Engineer: The target is a flavin reductase like domain-containing protein: MGELPAGVTVLTTMSPDGPMGMTTSAVTSLSMNPPMILACLTSTSTTLAGILSHGTFAINILTDAMTDTSDRFAHGPVLERFTAVPHRLVDGLPLLEDTAGAAICQVAATHPGGDHTILTATVTRTLHGEGSPLLRHRAAYRSIR

The starting design is a 63-residue minibinder: MSEEDRKRLRRYYRYLARKVLKYAESGEDKEKLRAYLEAFLYVSAYMAGLGLFGINLEEEEED

A model of the two together, with the target as the first chain:
């Protein structure tokens, strides 16, 4: 209870120029009381800059049906990633539709880690989803059962 | 892999995250920070391929 199984995630936030997001797997629980996560993100990420400017973000846990979404949020132009990707606003944040689950987070602190930034955040809300989490490729995207 | 093995790997991953944070906050041992950060990033990719890490909102009873 309270645990969101994760493999591949997309972090999403809002900016004055529209929704932003990035694919990552470098996210984990840091604390349960208070509920917190730690993420390590590429320091030059435009989405990271958006997260820090907005102050809140969502963690979207992708299903094994969402490999195209995973690729799109890893490679596409940041402000075009949401084009034709179903999403809805929750607490002013873009959440992807049909995910395995989501968490809404408030930035707590950042620390420099060279080419990665270490981000800590509190979890303020969790949302339940359906389906099996998308697993990172060992050769290709797949679900391991 | 057993559920016990999965729990141990998740605990280790969170341990790495805590070490990353410890050395990031102190700022005094950049070599240890780099080592723990590289381990954390490696293990996060590895565990994502196995489906073993999660965003756990419930406190584990053991470290």
């Amino acid at each position: 209870m309270g645990e969101l199984p994760a493999g591949v995630t997309v972090l999403t936030t809002m900016s004055p120029d529209g929704p932003m997001g990035m694919t990552t797997s470098a996210v984990t629980s840091l604390s349960m009381n208070p509920p917190m996560i730690l993420a390590c993100l590429t320091s030059t990420s435009t989405t990271l800059a958006g997260i820090l400017s907005h102050g809140t973000f969502a963690i979207n846990i992708l299903t094994d049906a969402m490999t195209d979404t995973s690729d799109r949020f890893a490679h596409g132009p940041v402000l075009e990633r949401f084009t034709a990707v179903p999403h809805r606003l929750v607490d002013g944040l873009p959440l992807l539709e049909d995910t395995a689950g989501a968490a809404i987070c408030q930035v707590a602190a950042t620390h420099p880690g060279g080419d990665h930034t270490i981000l800590t955040a509190t979890v303020t809300r969790t949302l339940h989803g359906e389906g099996s989490p998308l697993l990172r490729h060992r050769a290709a995207y797949r679900s391991i059962r | 892999m057993s559920e016990e093995d999965r729990k141990r790997l998740r605990r280790y991953y969170r341990y790495l995250a805590r070490k990353v944070l410890k050395y990031a906050e102190s700022g005094e041992d950049k070599e240890k920070l780099r080592a723990y950060l590289e381990a954390f990033l490696y293990v996060s990719a590895y565990m994502a391929g196995l489906g073993l890490f999660g965003i756990n909102l419930e406190e584990e009873e053991e470290d």

Where do they meet?

Analyst: Mostly on the target's strands. Two binder helices cover target A26, T28, L30, L38, C40, H111 and I118, and the loop after them reaches target V27, I59 and I61. All structures and outcomes here are computed predictions about the interface, not measurements. Each candidate is built on the best design so far and compared with it.

Engineer: Would L37V disrupt binding?

Analyst: No, predicted binding looks undisturbed. On helix 2, leucine rests against target C40 and G113, while the shorter valine meets target I118. One hydrophobic contact may compensate for another. Leucine stays.

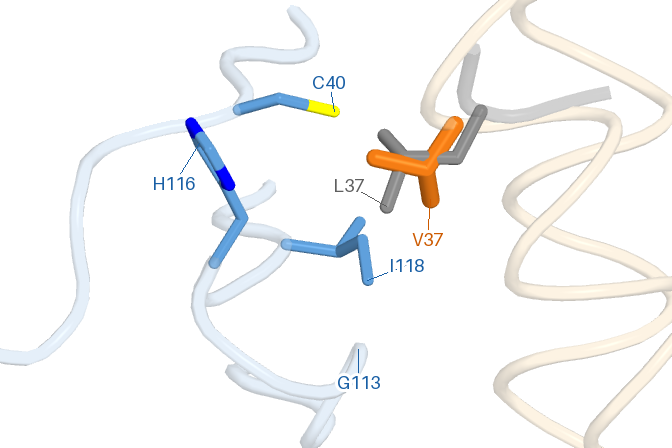
L37V near target C40, G113, H116 and I118, with the old side chain gray, the new one orange and target residues blue. Each close-up shows one of several predicted models, with close polar atoms joined by dashes; the text counts only contacts that most of the models share.

Engineer: What is the predicted effect of L21W?

Analyst: Decline. This helix 1 leucine sits against target L30 and T120. With tryptophan the binder cannot be placed reliably, which suggests the double ring is too bulky there.

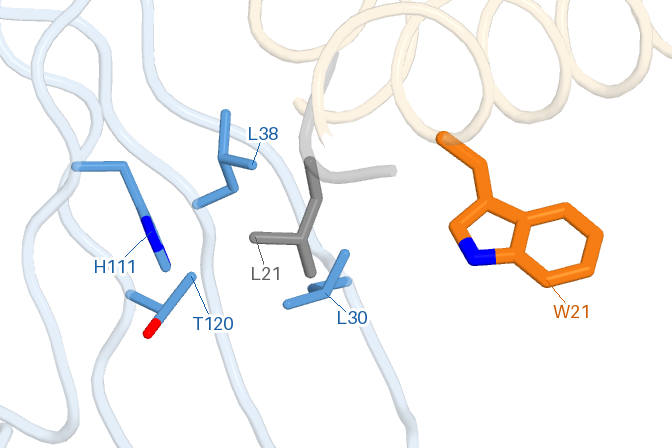
L21W laid onto the earlier pose, near target L30, L38, H111 and T120.

Engineer: Would G54I be worth keeping?

Analyst: Not especially; predicted binding barely changes. The loop glycine grazes target L4, P5, A6, T28 and S29. Isoleucine leans on target E3, a charged partner that probably offers a hydrocarbon little.

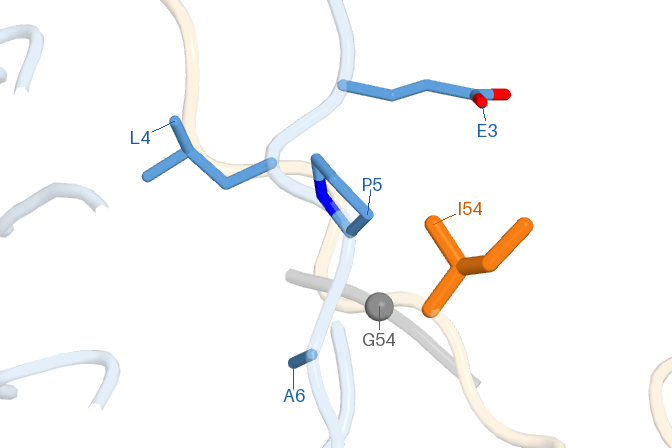
G54I beside target E3, L4, P5 and A6.

Engineer: Would the design bind better or worse after G54D/L57F?

Analyst: Neither, it is expected to be similar. In the loop, aspartate only brushes target S29, while phenylalanine keeps leucine's contact with target T126 and adds P35 and V123. Hydrogen bonds appear elsewhere too, yet the extra contacts bring no clear gain, and neither substitution is kept.

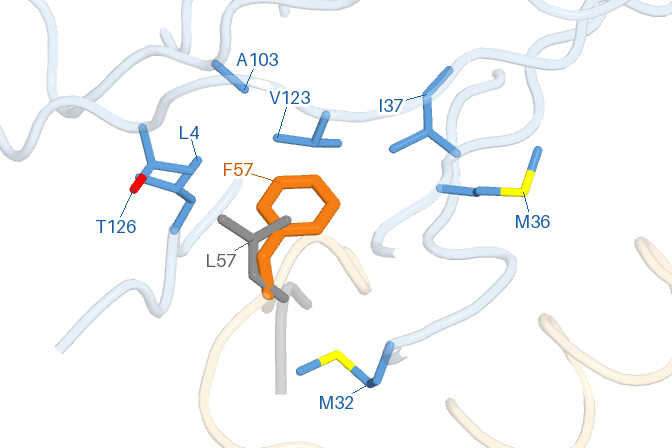
L57F among target L4, M32, M36, I37, A103, V123 and T126.

Engineer: Does F40Y leave binding unchanged?

Analyst: Yes, essentially unchanged in the prediction. Either ring extends from helix 2 onto target A26, T28, L38 and C40. Tyrosine adds a hydrogen bond to target T28, perhaps only repaying the cost of taking its hydroxyl out of water. Phenylalanine stays.

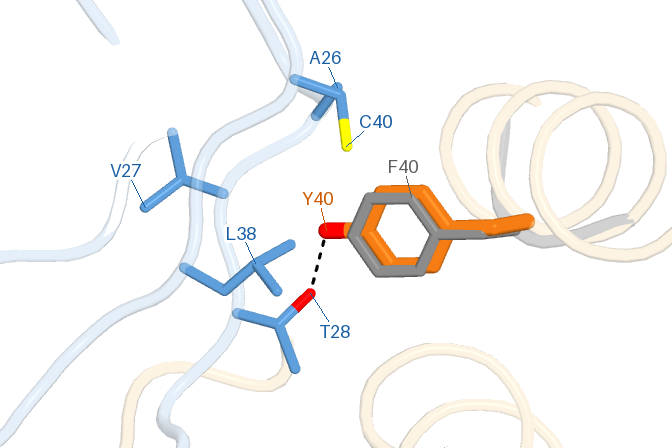
F40Y against target A26, V27, T28, L38 and C40.

Engineer: Does R18M/F40M leave binding intact?

Analyst: No, it impairs predicted binding, and no dependable pose emerges. Binder R18, on helix 1, only skims target L30, whereas F40 covers a broad patch. Trading that flat ring for a flexible chain is the likelier cause, though the pair cannot separate the effects.

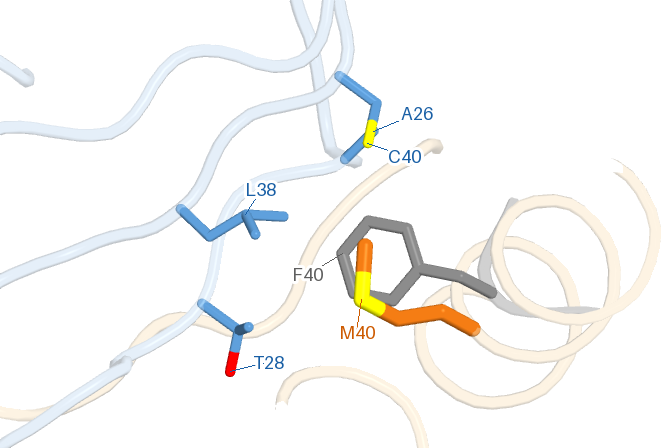
F40M laid onto the earlier pose, near target A26, T28, L38 and C40.

Engineer: Would F40W/L57K disrupt binding?

Analyst: Yes, modelled binding is disrupted and the placement becomes uncertain. Tryptophan may overfill the phenylalanine's space, while lysine puts a charge where the loop leucine meets target T126. Either could be responsible.

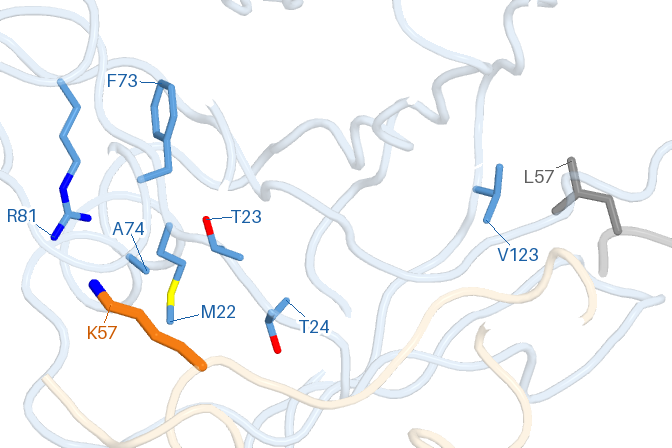
L57K laid onto the earlier pose, with target M22, T23, T24, F73, A74, R81 and V123.

Engineer: Give me a verdict on the prediction on R14H/S44W.

Analyst: Decline. Arginine on helix 1 lies against target S29, and serine on helix 2 against target A26. The variant has no trustworthy pose. Tryptophan plausibly crowds a close approach, although histidine's shorter reach could also matter.

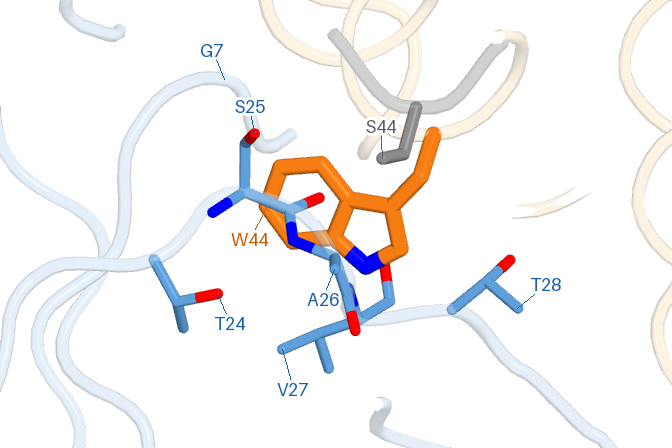
S44W laid onto the earlier pose, near target G7 and T24 through T28.

Engineer: If L52V/E58D were adopted, would it be worth keeping?

Analyst: Yes, predicted binding improves, and both loop substitutions carry forward. Valine brushes target A6, where leucine has no steady partner. Aspartate grazes target G2 and E3 in place of glutamate's light touch on target M1. Binder I55 gains target T28, while binder A48 loses its packing against target G7. These small changes do not clearly explain the gain.

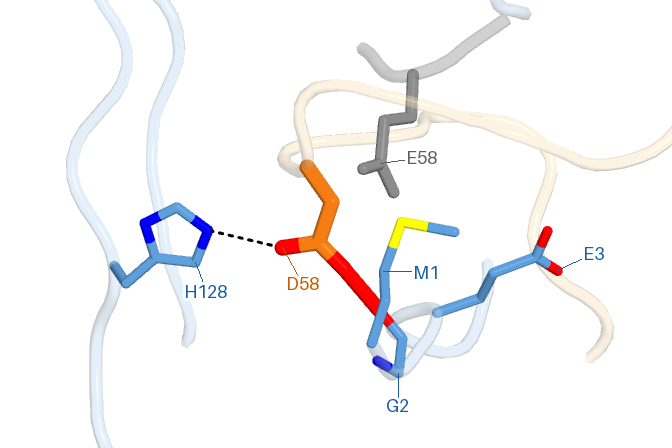
E58D near target M1, G2, E3 and H128, with the old binder laid onto the new pose.

Engineer: Better or worse after F40L?

Analyst: Far worse, by prediction, with no reliable pose. Leucine is hydrophobic but lacks the broad face that spans target A26, T28, L38 and C40. Since tyrosine is tolerated, this patch seems to want a six-membered aromatic ring.

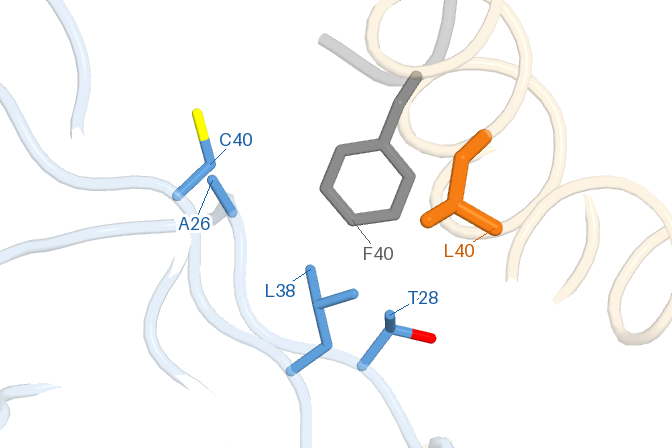
F40L against target A26, T28, L38 and C40.

Engineer: Does F53V/G54D leave binding unchanged?

Analyst: Yes, computed binding is about the same, though the pose shifts. Loop position 53 trades target A6 for I61. Aspartate, like the glycine it replaces, hydrogen-bonds to target T28 and pairs its backbone with target S29. That preserved pairing may explain the tolerance. Neither substitution is kept.

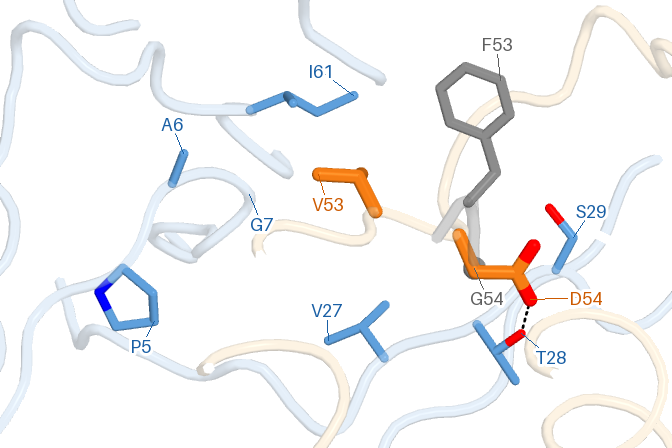
F53V/G54D among target P5, A6, G7, V27, T28, S29 and I61.

Engineer: Does L33K leave binding intact?

Analyst: No, it severely impairs predicted binding and leaves the pose unresolved. This helix 2 leucine only lightly touches target P112, G113 and I118, so the contacts hardly explain such a loss. Lysine might bury a charge or disturb the packing between the binder's helices.

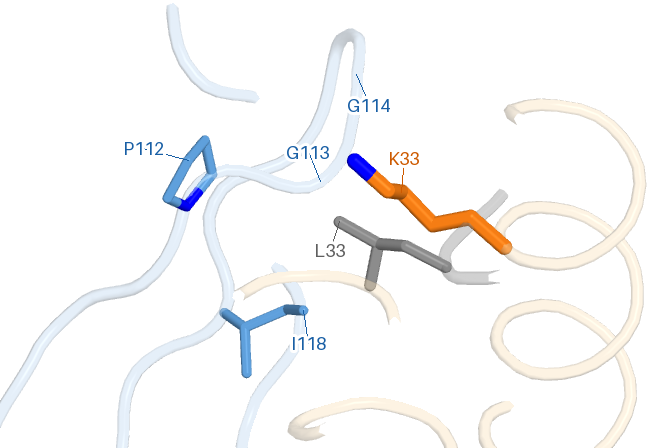
L33K beside target P112, G113, G114 and I118.

Engineer: Would F53P/I55V disrupt binding?

Analyst: No, modelled binding looks undisturbed. Proline only skims target P5 and A6, and valine keeps target T28 but gives up V27. Binder G54 also loses its backbone bond to target S29. The loop seems to tolerate lighter contact, but the pair is not adopted.

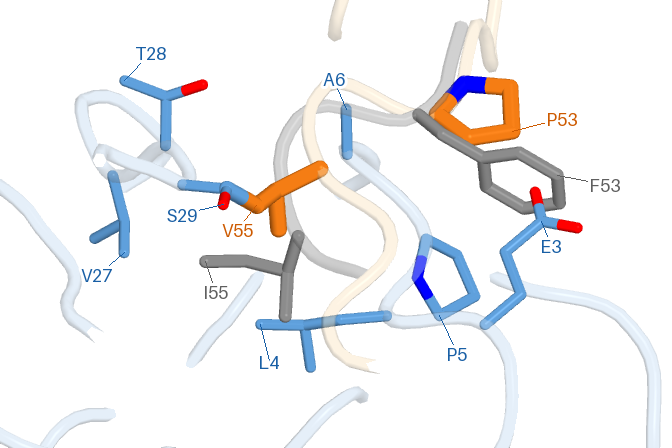
F53P/I55V near target E3 through A6 and V27 through S29.

Engineer: What is the expected consequence of N56Y?

Analyst: None. The pose shifts, but either loop residue makes a backbone hydrogen bond to target S29, so the side chain probably matters little. Asparagine stays.

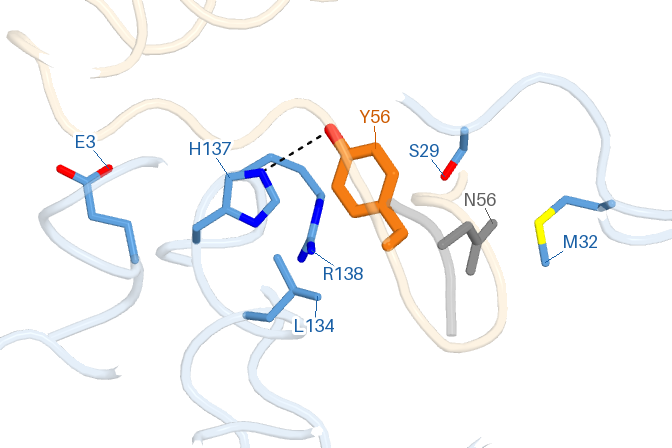
N56Y with target E3, S29, M32, L134, H137 and R138.

Engineer: Would F40L/I55F be worth keeping?

Analyst: No, predicted binding declines sharply, without a credible pose. Phenylalanine might crowd the loop isoleucine's place against target V27 and T28. However, F40L alone already causes a large loss, so this says little about I55F.

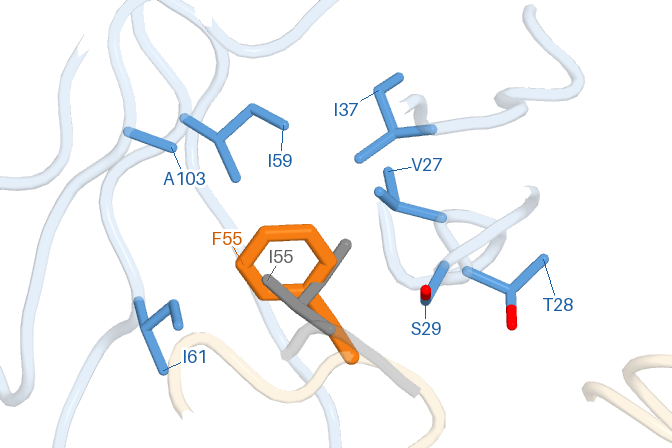
I55F among target V27, T28, S29, I37, I59, I61 and A103.

Engineer: Would binding be better or worse after A24L?

Analyst: Much worse, according to the prediction. Alanine's methyl group on helix 1 meets target H111, and with leucine the binder finds no settled position. The helix probably passes too close to that ring for a larger, branched side chain.

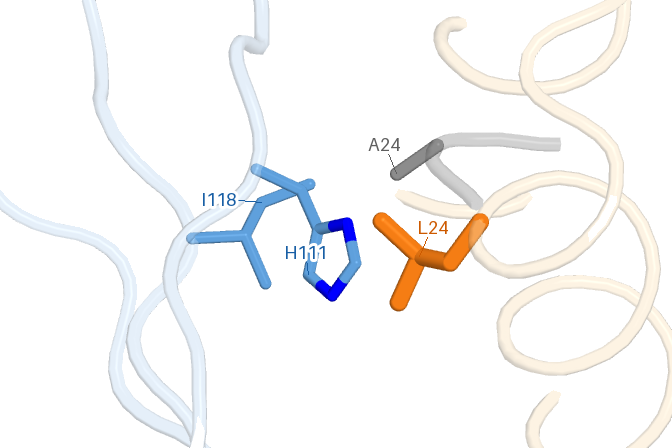
A24L beside target H111 and I118.

Engineer: Does Y13H leave binding unchanged?

Analyst: No, predicted binding goes up, and Y13H joins the best design so far. Tyrosine on helix 1 rests on target T28; histidine keeps that contact and adds a hydrogen bond to it. The pose shifts, and binder R14 settles against target S29. A compact polar ring may suit the threonine's hydroxyl better.

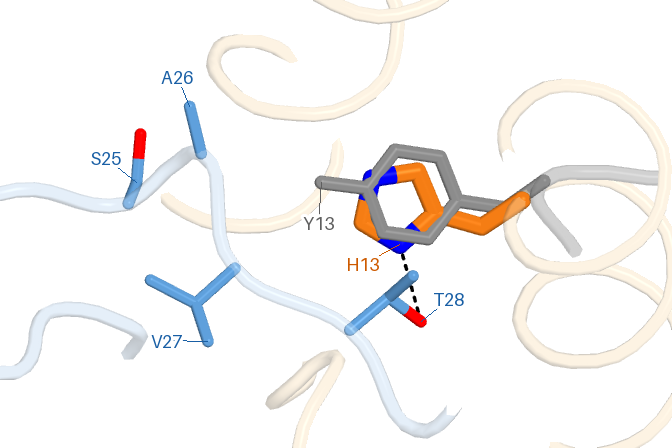
Y13H next to target S25, A26, V27 and T28.

Engineer: Does A17M/S44T leave binding intact?

Analyst: No, modelled binding is heavily impaired and the pose is uncertain. Alanine on helix 1 faces target L38, and serine on helix 2 faces target A26. Both substitutions add bulk that could hold the helices off the target, but neither is isolated.

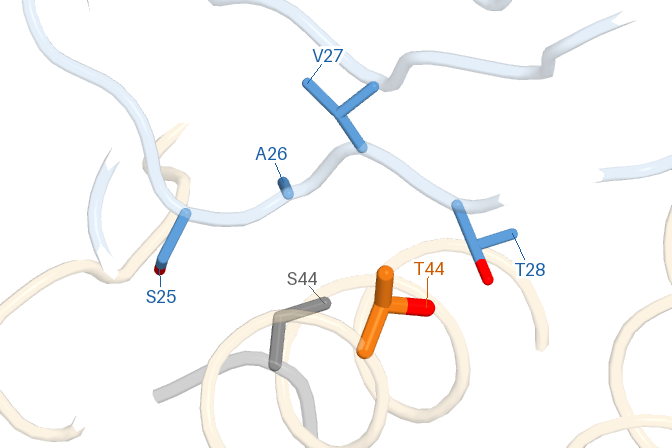
S44T laid onto the earlier pose, near target S25, A26, V27 and T28.

Engineer: Would Y42D/F53A disrupt binding?

Analyst: No, it enhances predicted binding, and both substitutions are kept. Position 42 on helix 2 has no steady target partner before or after. In the loop, alanine retains target G7 but loses I61, and the pose shifts. The contacts do not explain the gain, though a smaller side chain might let the loop settle differently.

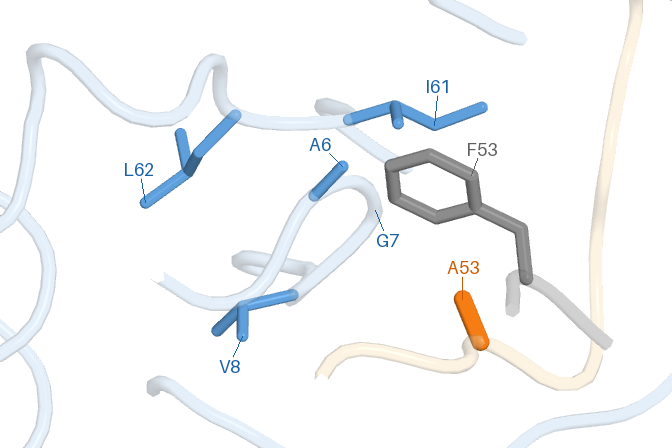
F53A near target A6, G7, V8, I61 and L62.

Engineer: Which design ranks best overall?

Analyst: The one carrying Y13H/Y42D/L52V/F53A/E58D, predicted to bind far better than the start, with a confidently modelled interface: MSEEDRKRLRRYHRYLARKVLKYAESGEDKEKLRAYLEAFLDVSAYMAGLGVAGINLDEEEED

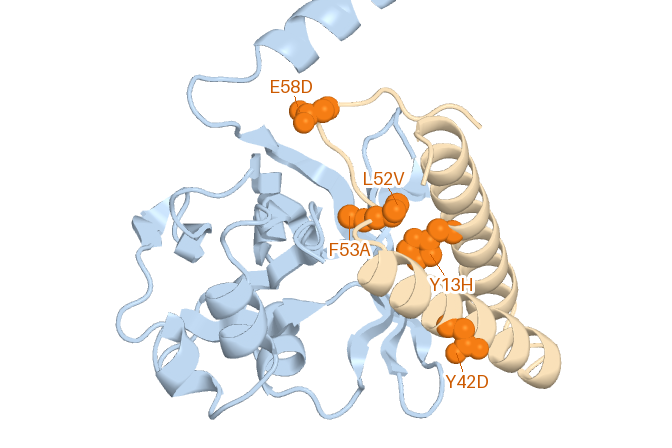
The whole final complex, with the target pale blue, the binder pale orange and side chains that differ from the start as orange spheres.

Engineer: What does this target want from a binder?

Analyst: The predictions favor phenylalanine or tyrosine at binder position 40, covering target A26, T28, L38 and C40, and histidine over tyrosine at 13, beside target T28. Around these they favor aliphatic side chains: leucine at 21 and 33, and leucine or valine at 37. Close approaches seem to need small residues, namely alanine at 24 and, on evidence from paired substitutions only, alanine at 17 and serine at 44.

In the best design's loop, I55 lies against target V27, T28, I37 and I59, and binder L57 against target I61, G101 and H128. Binder positions 53 through 56 accept some variety, while V52 with D58, and D42 with A53, are favored as pairs. The predictions argue against leucine at 40, lysine at 33, and added bulk at 21 or 24.